Side-chain changes in an antibody Fv modelled against a rubredoxin-like domain

The starting design is an antibody Fv, modelled with loops from both chains resting on its target, a rubredoxin-like domain-containing protein from the bacterial candidate phyla.

Target sequence: MIKYECKGCGTLIYLEEEGEPSCPVCRMTMTELGECKKPAKIKKFICPECEHVFYMETGDYPYKCPFCDYTFPPTPKLQQEEKL

Starting design: VH: EVKLHQSGAELVNPGASVKISCKAPGYNYTGDEIEWVKQRPGHGLEWIGEIDLDDGDTNYNEKFKDKATFTADTSSNTAYMQLSSLTSDDSAVYYCAKFRFHYWGQGTTVTVSS VL: DIELTQSPSSMYASLGERVTITCKASQDVKYRLNWFQQKPGKSPKTLIYHAKRLADGVPSRFSGSGSGQDYSLIISSLEFEDMGIYYCLQSGSYPLTFGGGTKLELK

Here is the predicted structure of the unmutated complex.
Amino acid sequence: MIKYECKGCGTLIYLEEEGEPSCPVCRMTMTELGECKKPAKIKKFICPECEHVFYMETGDYPYKCPFCDYTFPPTPKLQQEEKL
Amino acid sequence: EVKLHQSGAELVNPGASVKISCKAPGYNYTGDEIEWVKQRPGHGLEWIGEIDLDDGDTNYNEKFKDKATFTADTSSNTAYMQLSSLTSDDSAVYYCAKFRFHYWGQGTTVTVSS
Amino acid sequence: DIELTQSPSSMYASLGERVTITCKASQDVKYRLNWFQQKPGKSPKTLIYHAKRLADGVPSRFSGSGSGQDYSLIISSLEFEDMGIYYCLQSGSYPLTFGGGTKLELK
Repeated sequence: MIKYECKGCGTLIYLEEEGEPSCPVCRMTMTELGECKKPAKIKKFICPECEHVFYMETGDYPYKCPFCDYTFPPTPKLQQEEKL
Repeated sequence: EVKLHQSGAELVNPGASVKISCKAPGYNYTGDEIEWVKQRPGHGLEWIGEIDLDDGDTNYNEKFKDKATFTADTSSNTAYMQLSSLTSDDSAVYYCAKFRFHYWGQGTTVTVSS
Repeated sequence: DIELTQSPSSMYASLGERVTITCKASQDVKYRLNWFQQKPGKSPKTLIYHAKRLADGVPSRFSGSGSGQDYSLIISSLEFEDMGIYYCLQSGSYPLTFGGGTKLELK
């Protein structure tokens, strides 16, 4: 994985592929810290709009996608069983 | 509109257990947990802990680790919280929430008889 | 555990007033400070997350500010529907912790 840090707010993200992410919390351009092993305590996020995958530390959560303008949280779909 | 659906009110004897359900709408997103919160009159809000619906991973507030047990049924997108060895201090409204509290359940009132 | 101290614990305010509620953390929470509104008999409702981000559907008269240990919720012009109890929550460190609440009543 490739580790990125926001110098503005200290947010960490991890990507499977190199990219140019913006901070999902404060929106500043993130600094690449280099390759790392998959951390033990991270959570996977998938952007509903652009489908990019990024990881944040467990317990952290995004305001915006690092790669587009999508604003979290996504709108959950209703379960079809409840309508029947 | 988005709302989590919780099981109904419970009136129970001291020493018993209860199991509260929380059904989340939708299951198309990841990286999110079901949060459990306790509210007693005059005591504000207390975070009990969380469970990930995808992998069952849990994180408990140390204060509740011997009181609450989380389980999940990913096929129905439902989380459960079991409260054990009930006392009057466990009488409260219990909430579930999703995506760092952006979506809340309606609450489940548990009353432990004295 | 990170302790959150809300001030004031209760207050009276008039319609159209600017209201400020503060939340002080015992440690830096790195903008992971959230604000909720709760009306009697209702679930909490998210107003602000990440210190200053408005949740969807929240009126623009609500705003948040702060950094480090010191955060504020601001209502620019109080409306009748804004009466209730306001809570802060930090989500920067486990366990998650709530402030003690601020009861906002009409004067």

The prefixes H: and L: mark the binder's heavy and light chains, and residues without a prefix belong to the target. Numbering runs sequentially along each chain and follows no antibody scheme. All structures and changes in binding described here are predictions, and none has been measured.

In the heavy chain, H:Glu33 and H:Asp52 form salt bridges with the target's Lys43, while H:Thr30 and H:Gly31 hydrogen-bond to the backbone of Lys44. The rings of H:Tyr29, H:Phe99, H:His102 and H:Tyr103 lie along the proline-rich stretch from Pro73 to Pro76. The light chain covers Val25 and the loop from Thr58 to Tyr63, where L:Arg32 pairs with Asp60. Each trial is compared with the reference, the best design up to that point, which is initially the starting design.

Trial 1 puts phenylalanine in place of H:Tyr103, glutamate in place of L:Arg32 and valine in place of L:Asn34. The variant is predicted to bind far worse. It cannot be placed reliably on the target, so only the old contacts offer clues. Phenylalanine lacks the hydroxyl available for the tyrosine's hydrogen bond to the Pro74 backbone, and glutamate would bring a negative charge toward Asp60. The asparagine only grazed Tyr61.

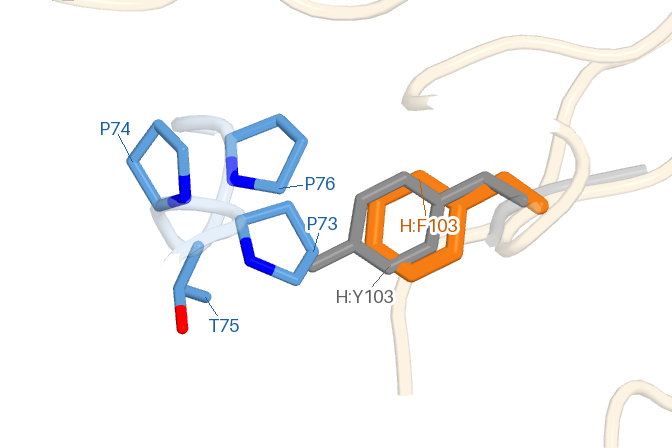
Phenylalanine in place of H:Tyr103, overlaid on the reference pose near Pro73 to Pro76, with the old side chain gray, the new one orange and target residues blue. Dashes in these pictures mark polar contacts in a single prediction; the text counts only contacts that most of the models share.

In trial 2, aspartate in place of H:Glu33 and leucine in place of L:Tyr49 are together predicted to be harmless. The shorter acid still reaches Lys43. Leucine gives up the tyrosine's packing on Tyr61 and Tyr63 and its hydrogen bond to the Phe72 backbone, so these appear dispensable, although a new contact between H:Tyr27 and Pro74 may compensate. The reference stays.

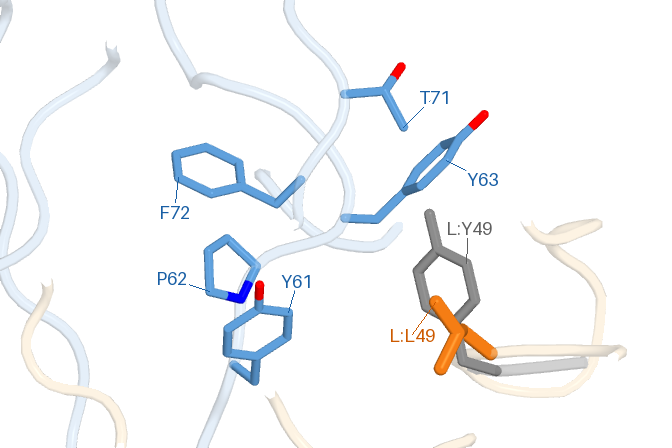
Leucine in place of L:Tyr49, with target Tyr61, Tyr63 and Phe72.

Trial 3 has glycine in place of H:Thr30 and lysine in place of H:His102. Predicted binding is essentially unchanged, and neither swap is kept. Lysine still lies against Pro73 and adds a hydrogen bond to its backbone. Glycine loses the threonine's bond to Lys44 and H:Glu33 lets go of Lys43, but H:Tyr29 gains a backbone hydrogen bond with Ile46. The gains and losses may cancel.

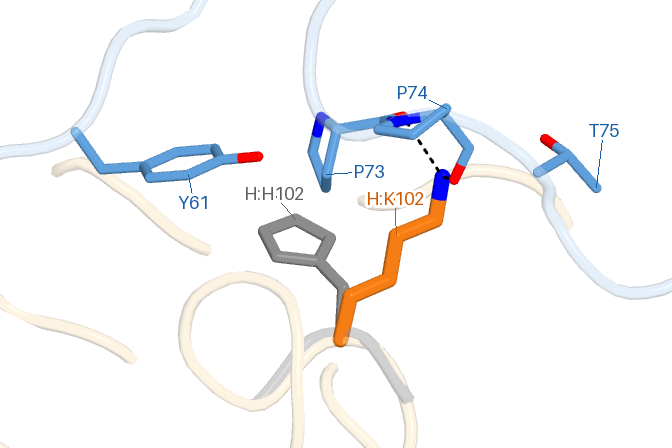
Lysine in place of H:His102, with target Pro73 and Pro74.

Trial 4, with histidine in place of H:Arg100 and tyrosine in place of L:Arg53, gives a much better predicted binder. Both swaps enter the reference. Histidine stays against Tyr61 but drops the arginine's contacts with Gly59. Tyrosine, like the arginine before it, hydrogen-bonds to the Val25 backbone and rests on Tyr63. Elsewhere H:Asp55 gains a salt bridge to Lys43, and H:Tyr103 loses its bond to Pro74. Rings may suit the target's tyrosines better than flexible, charged chains do, but the credit cannot be divided between the swaps.

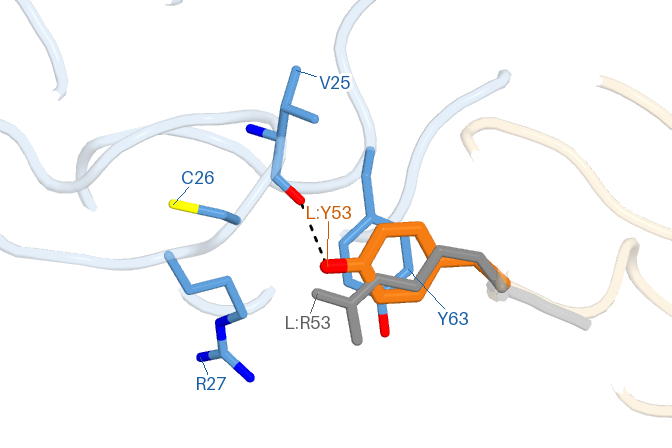
Tyrosine in place of L:Arg53, with target Val25 and Tyr63.

Trial 5 combines aspartate in place of H:Glu33, arginine in place of H:His100 and tyrosine in place of H:His102. Predicted binding is reduced. Arginine recovers its Gly59 contacts, and the other new residues keep their predecessors' partners, Lys43 and Pro73. However, the pose shifts, and H:Asp55 and H:Asp57 lose their salt bridges to Lys43, which may outweigh the gains.

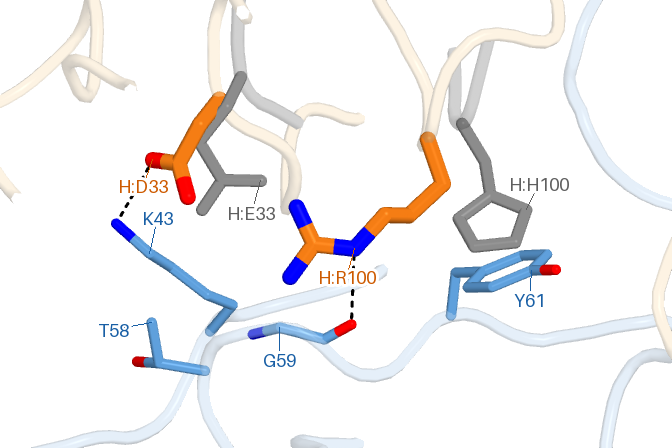
Arginine in place of H:His100 and aspartate in place of H:Glu33, with target Lys43, Gly59 and Tyr61.

For trial 6, the swaps are glutamine in place of H:Asn59, valine in place of H:Tyr103 and tyrosine in place of L:Arg32. The set is predicted to be very harmful. No dependable pose emerges. The asparagine only brushed Thr58, so suspicion falls on losing the ring against Pro76 or the arginine, which hydrogen-bonded to Thr11, touched Val25 and paired with Asp60.

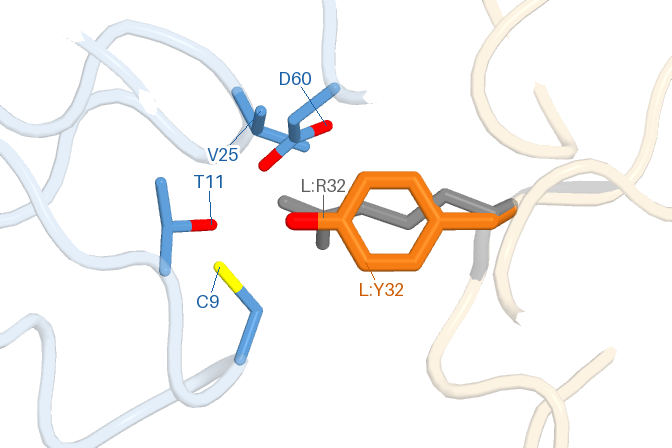
Tyrosine in place of L:Arg32, overlaid on the reference pose near target Thr11, Val25 and Asp60.

Trial 7 introduces leucine in place of H:Asp57, histidine in place of H:Phe99 and lysine in place of L:Arg32. The result is a far poorer predicted binder. Leucine cannot pair with Lys43, and the salt bridge from H:Asp55 goes too. Histidine keeps Pro73 and Pro74 but exchanges Pro76 for Tyr61. Lysine pairs with Asp60 and Glu57 while losing Thr11 and Val25. Any of these changes could contribute.

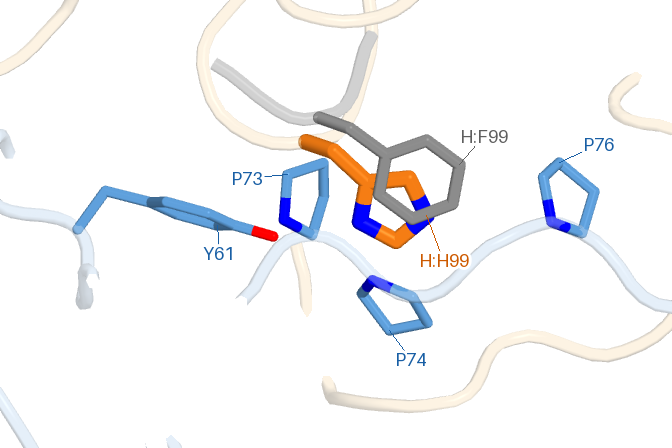
Histidine in place of H:Phe99, with target Tyr61, Pro73, Pro74 and Pro76.

In trial 8, tryptophan in place of H:Asp52 is predicted to be harmful. The indole lies against Lys43 and Thr58 where the acid made a salt bridge, and H:Phe99 slips off Pro74. This lone swap suggests that charge pairing matters more than bulk beside Lys43.

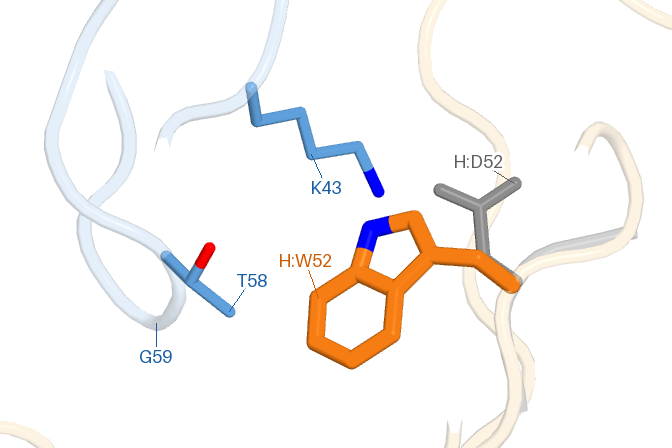
Tryptophan in place of H:Asp52, with target Lys43 and Thr58.

Trial 9 uses threonine in place of H:Asn28, asparagine in place of H:Gly31 and leucine in place of L:Tyr31. Predicted binding is improved, and this variant becomes the reference. The swapped residues do not explain the gain. Position H:28 has no stable contact before or after, asparagine loses the glycine's backbone bond to Lys44, and leucine merely grazes Cys9, on which the tyrosine rested. The benefit may be indirect, as H:Tyr29 moves from Pro74 to Pro48 and H:Tyr27 takes over Pro74.

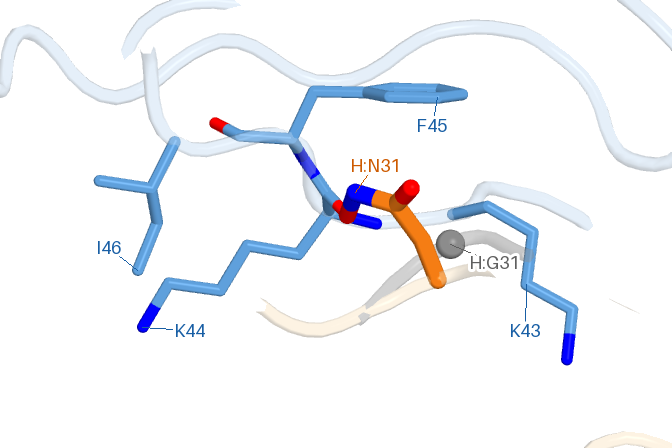
Asparagine in place of H:Gly31, with target Lys43 to Ile46.

With leucine in place of H:Asp32 and lysine in place of L:Arg32, trial 10 is predicted to bind much worse. The aspartate only skimmed Tyr61, and leucine finds no lasting partner. Lysine keeps the bonds to Thr11 and Asp60 but misses Val25. Meanwhile H:Tyr29 leaves Ile46 and H:Asp52 leaves Lys43. Arginine's broad, flat head may fit better, though a disturbed heavy-chain loop is also a plausible cause.

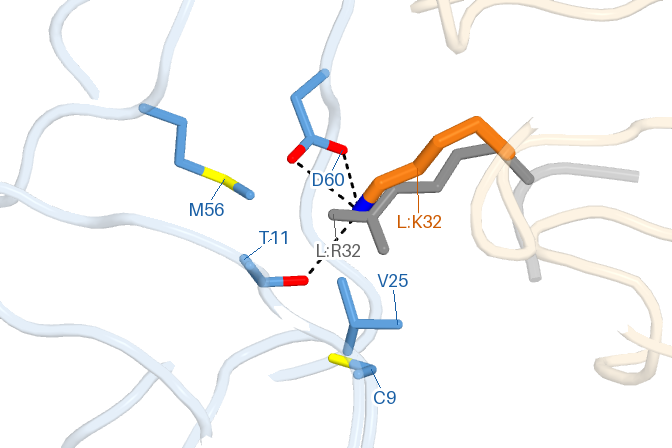
Lysine in place of L:Arg32, with target Thr11, Val25 and Asp60.

Trial 11 brings alanine in place of H:Thr28, glutamate in place of L:Lys30 and glutamine in place of L:His50. Predicted binding is greatly reduced. The model settles on no reliable pose. The threonine and lysine had little contact with the target, whereas the histidine lay on Val25 and hydrogen-bonded to the Tyr61 backbone, making its loss the likeliest cause.

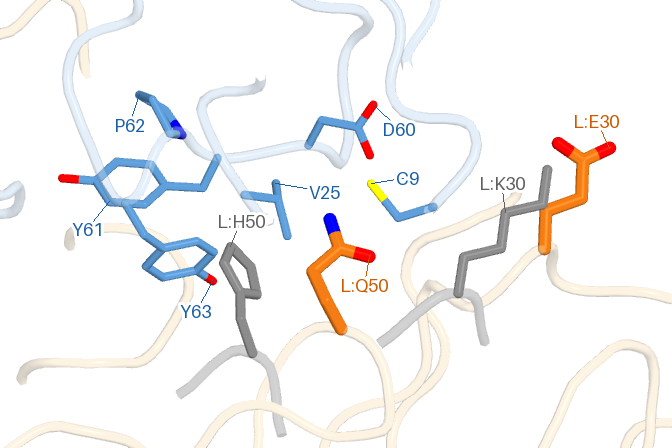
Glutamine in place of L:His50 and glutamate in place of L:Lys30, with target Cys9, Val25 and Tyr61.

In trial 12, alanine in place of H:His100 makes a poorer predicted binder. Both residues touch Tyr61, so the contacts alone do not account for the drop. A methyl group presumably covers less of the target's ring than an imidazole does.

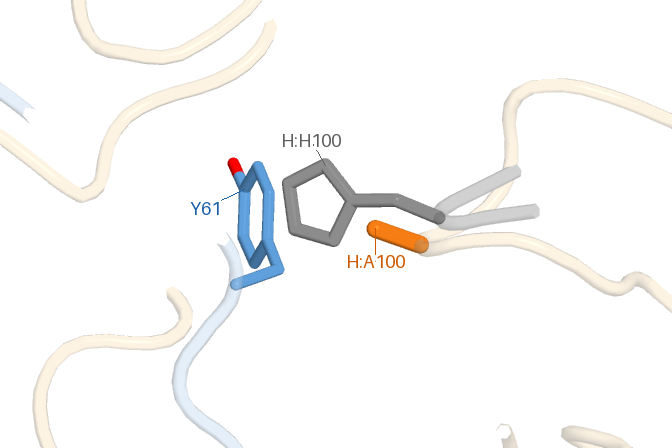
Alanine in place of H:His100, with target Tyr61.

Trial 13 tests isoleucine in place of L:Leu31, which is predicted to be harmless. A glancing contact with Cys9 gives way to packing on Val25. Either aliphatic shape seems acceptable, and the reference keeps leucine.

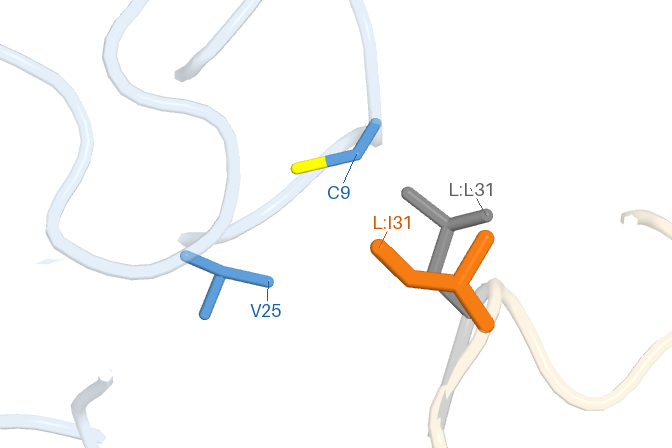
Isoleucine in place of L:Leu31, with target Cys9 and Val25.

Trial 14 pairs aspartate in place of H:Glu33 with glutamate in place of L:His50. The variant is predicted to bind far worse. Aspartate keeps the Lys43 salt bridge, as it did in the neutral trial 2. Glutamate abandons Val25 and Tyr61 and sits near the like charge of Asp60, so lost contacts and repulsion there probably dominate.

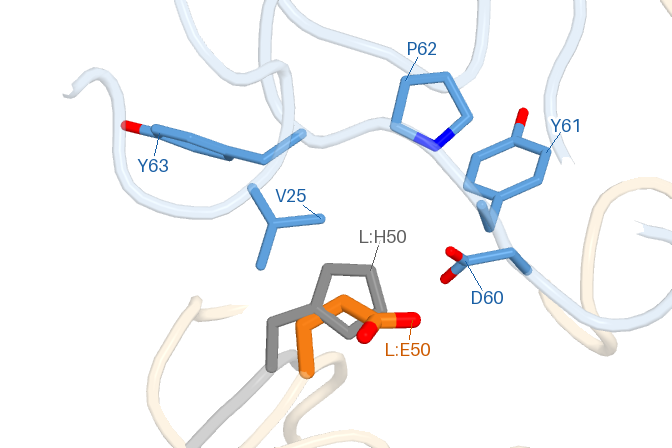
Glutamate in place of L:His50, with target Val25, Asp60 and Tyr61.

With phenylalanine in place of H:Tyr27 in trial 15, predicted binding is about the same. The ring trades Pro74 and Gln79 for Pro76, suggesting that the hydroxyl is not needed. Tyrosine is retained.

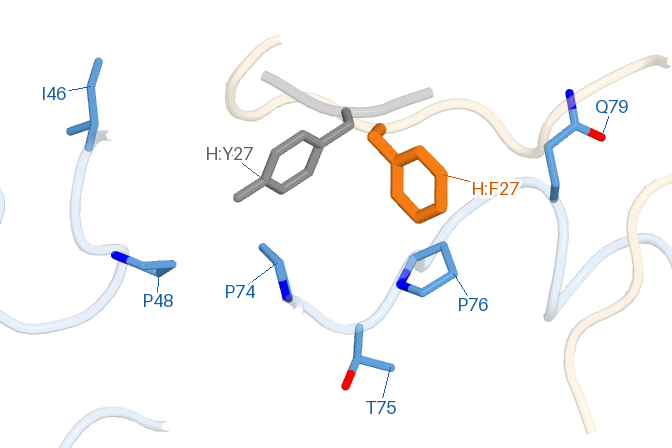
Phenylalanine in place of H:Tyr27, with target Pro74, Pro76 and Gln79.

In trial 16, lysine in place of H:Gly26 leaves predicted binding practically unchanged, and it is not adopted. Glycine brushed Gln79, and lysine brushes Gln80 and Glu81 without forming a salt bridge, as might be expected at the rim of an interface.

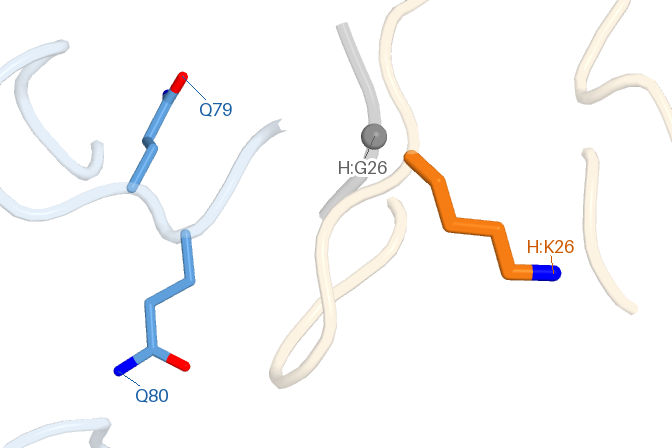
Lysine in place of H:Gly26, with target Gln79 and Gln80.

Trial 17 places aspartate at two sites, in place of H:Thr30 and of L:Tyr94. The pair is predicted to be harmful. Neither acid holds a contact with the target. The threonine only skimmed Lys44 and Phe45, but the tyrosine covered Thr58 and Gly59 and hydrogen-bonded to the Gly59 backbone, so it is probably the greater loss.

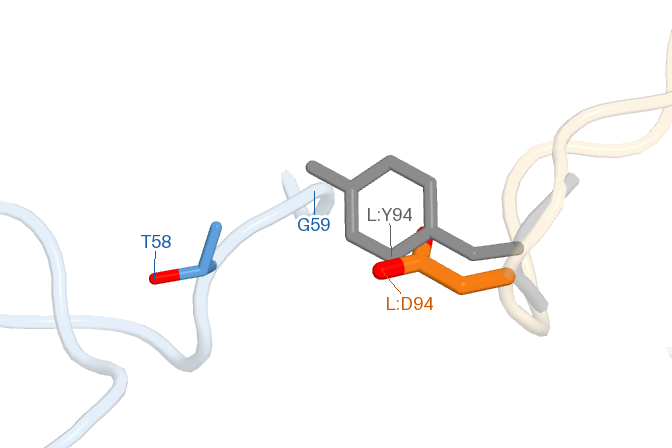
Aspartate in place of L:Tyr94, with target Thr58 and Gly59.

In trial 18, glycine in place of H:Thr30 is predicted to be helpful, and it joins the reference. Glycine itself makes only slight contact, but its neighbours gain. H:Tyr29 forms a backbone hydrogen bond with Ile46, and H:Asn31 forms one with Lys44 and leans on Lys43, although H:Glu33 loses its salt bridge. Glycine's flexibility may let the loop align with the target's strand. The same swap brought no net gain in trial 3, where it had a partner swap and different neighbours.

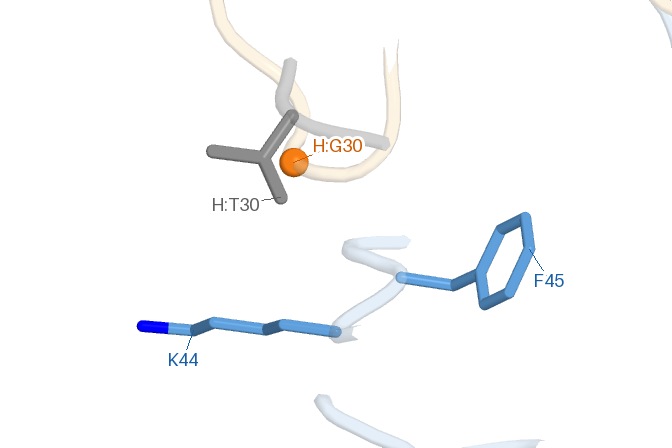
Glycine in place of H:Thr30, with target Lys44 and Phe45.

The best design overall is that of trial 18. It carries H:Thr28, H:Gly30, H:Asn31, H:His100, L:Leu31 and L:Tyr53, has a confidently modelled interface, and is predicted to bind far better than the starting design.

Final design: VH: EVKLHQSGAELVNPGASVKISCKAPGYTYGNDEIEWVKQRPGHGLEWIGEIDLDDGDTNYNEKFKDKATFTADTSSNTAYMQLSSLTSDDSAVYYCAKFHFHYWGQGTTVTVSS VL: DIELTQSPSSMYASLGERVTITCKASQDVKLRLNWFQQKPGKSPKTLIYHAKYLADGVPSRFSGSGSGQDYSLIISSLEFEDMGIYYCLQSGSYPLTFGGGTKLELK

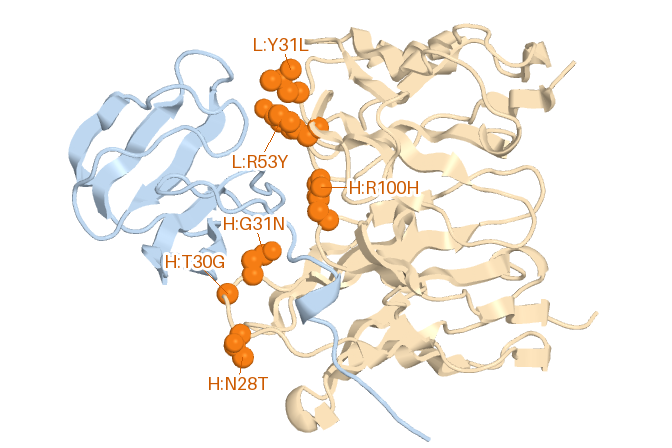
The whole final complex, with the target pale blue, the binder pale orange and the side chains that differ from the start as orange spheres.

Against this target, the predictions favor acidic side chains at H:52, H:55 and H:57 around Lys43, and glycine at H:30 in a loop whose backbone pairs with Lys44 and Ile46. They favor rings at H:99 and H:103 on the proline-rich stretch, histidine at H:100 against Tyr61, and tyrosines at L:53 by Tyr63 and L:94 by Gly59. Arginine at L:32 and histidine at L:50 appear worth preserving, as does H:Tyr103. Every variant replacing one of them is predicted to bind far worse, although each also carried other swaps. Positions H:26, H:27, L:31 and L:49 tolerate the alternatives tried. The predictions argue against negative charge near Asp60, against trading the acids around Lys43 for hydrophobic bulk, and against shrinking the side chain that meets Tyr61 at H:100.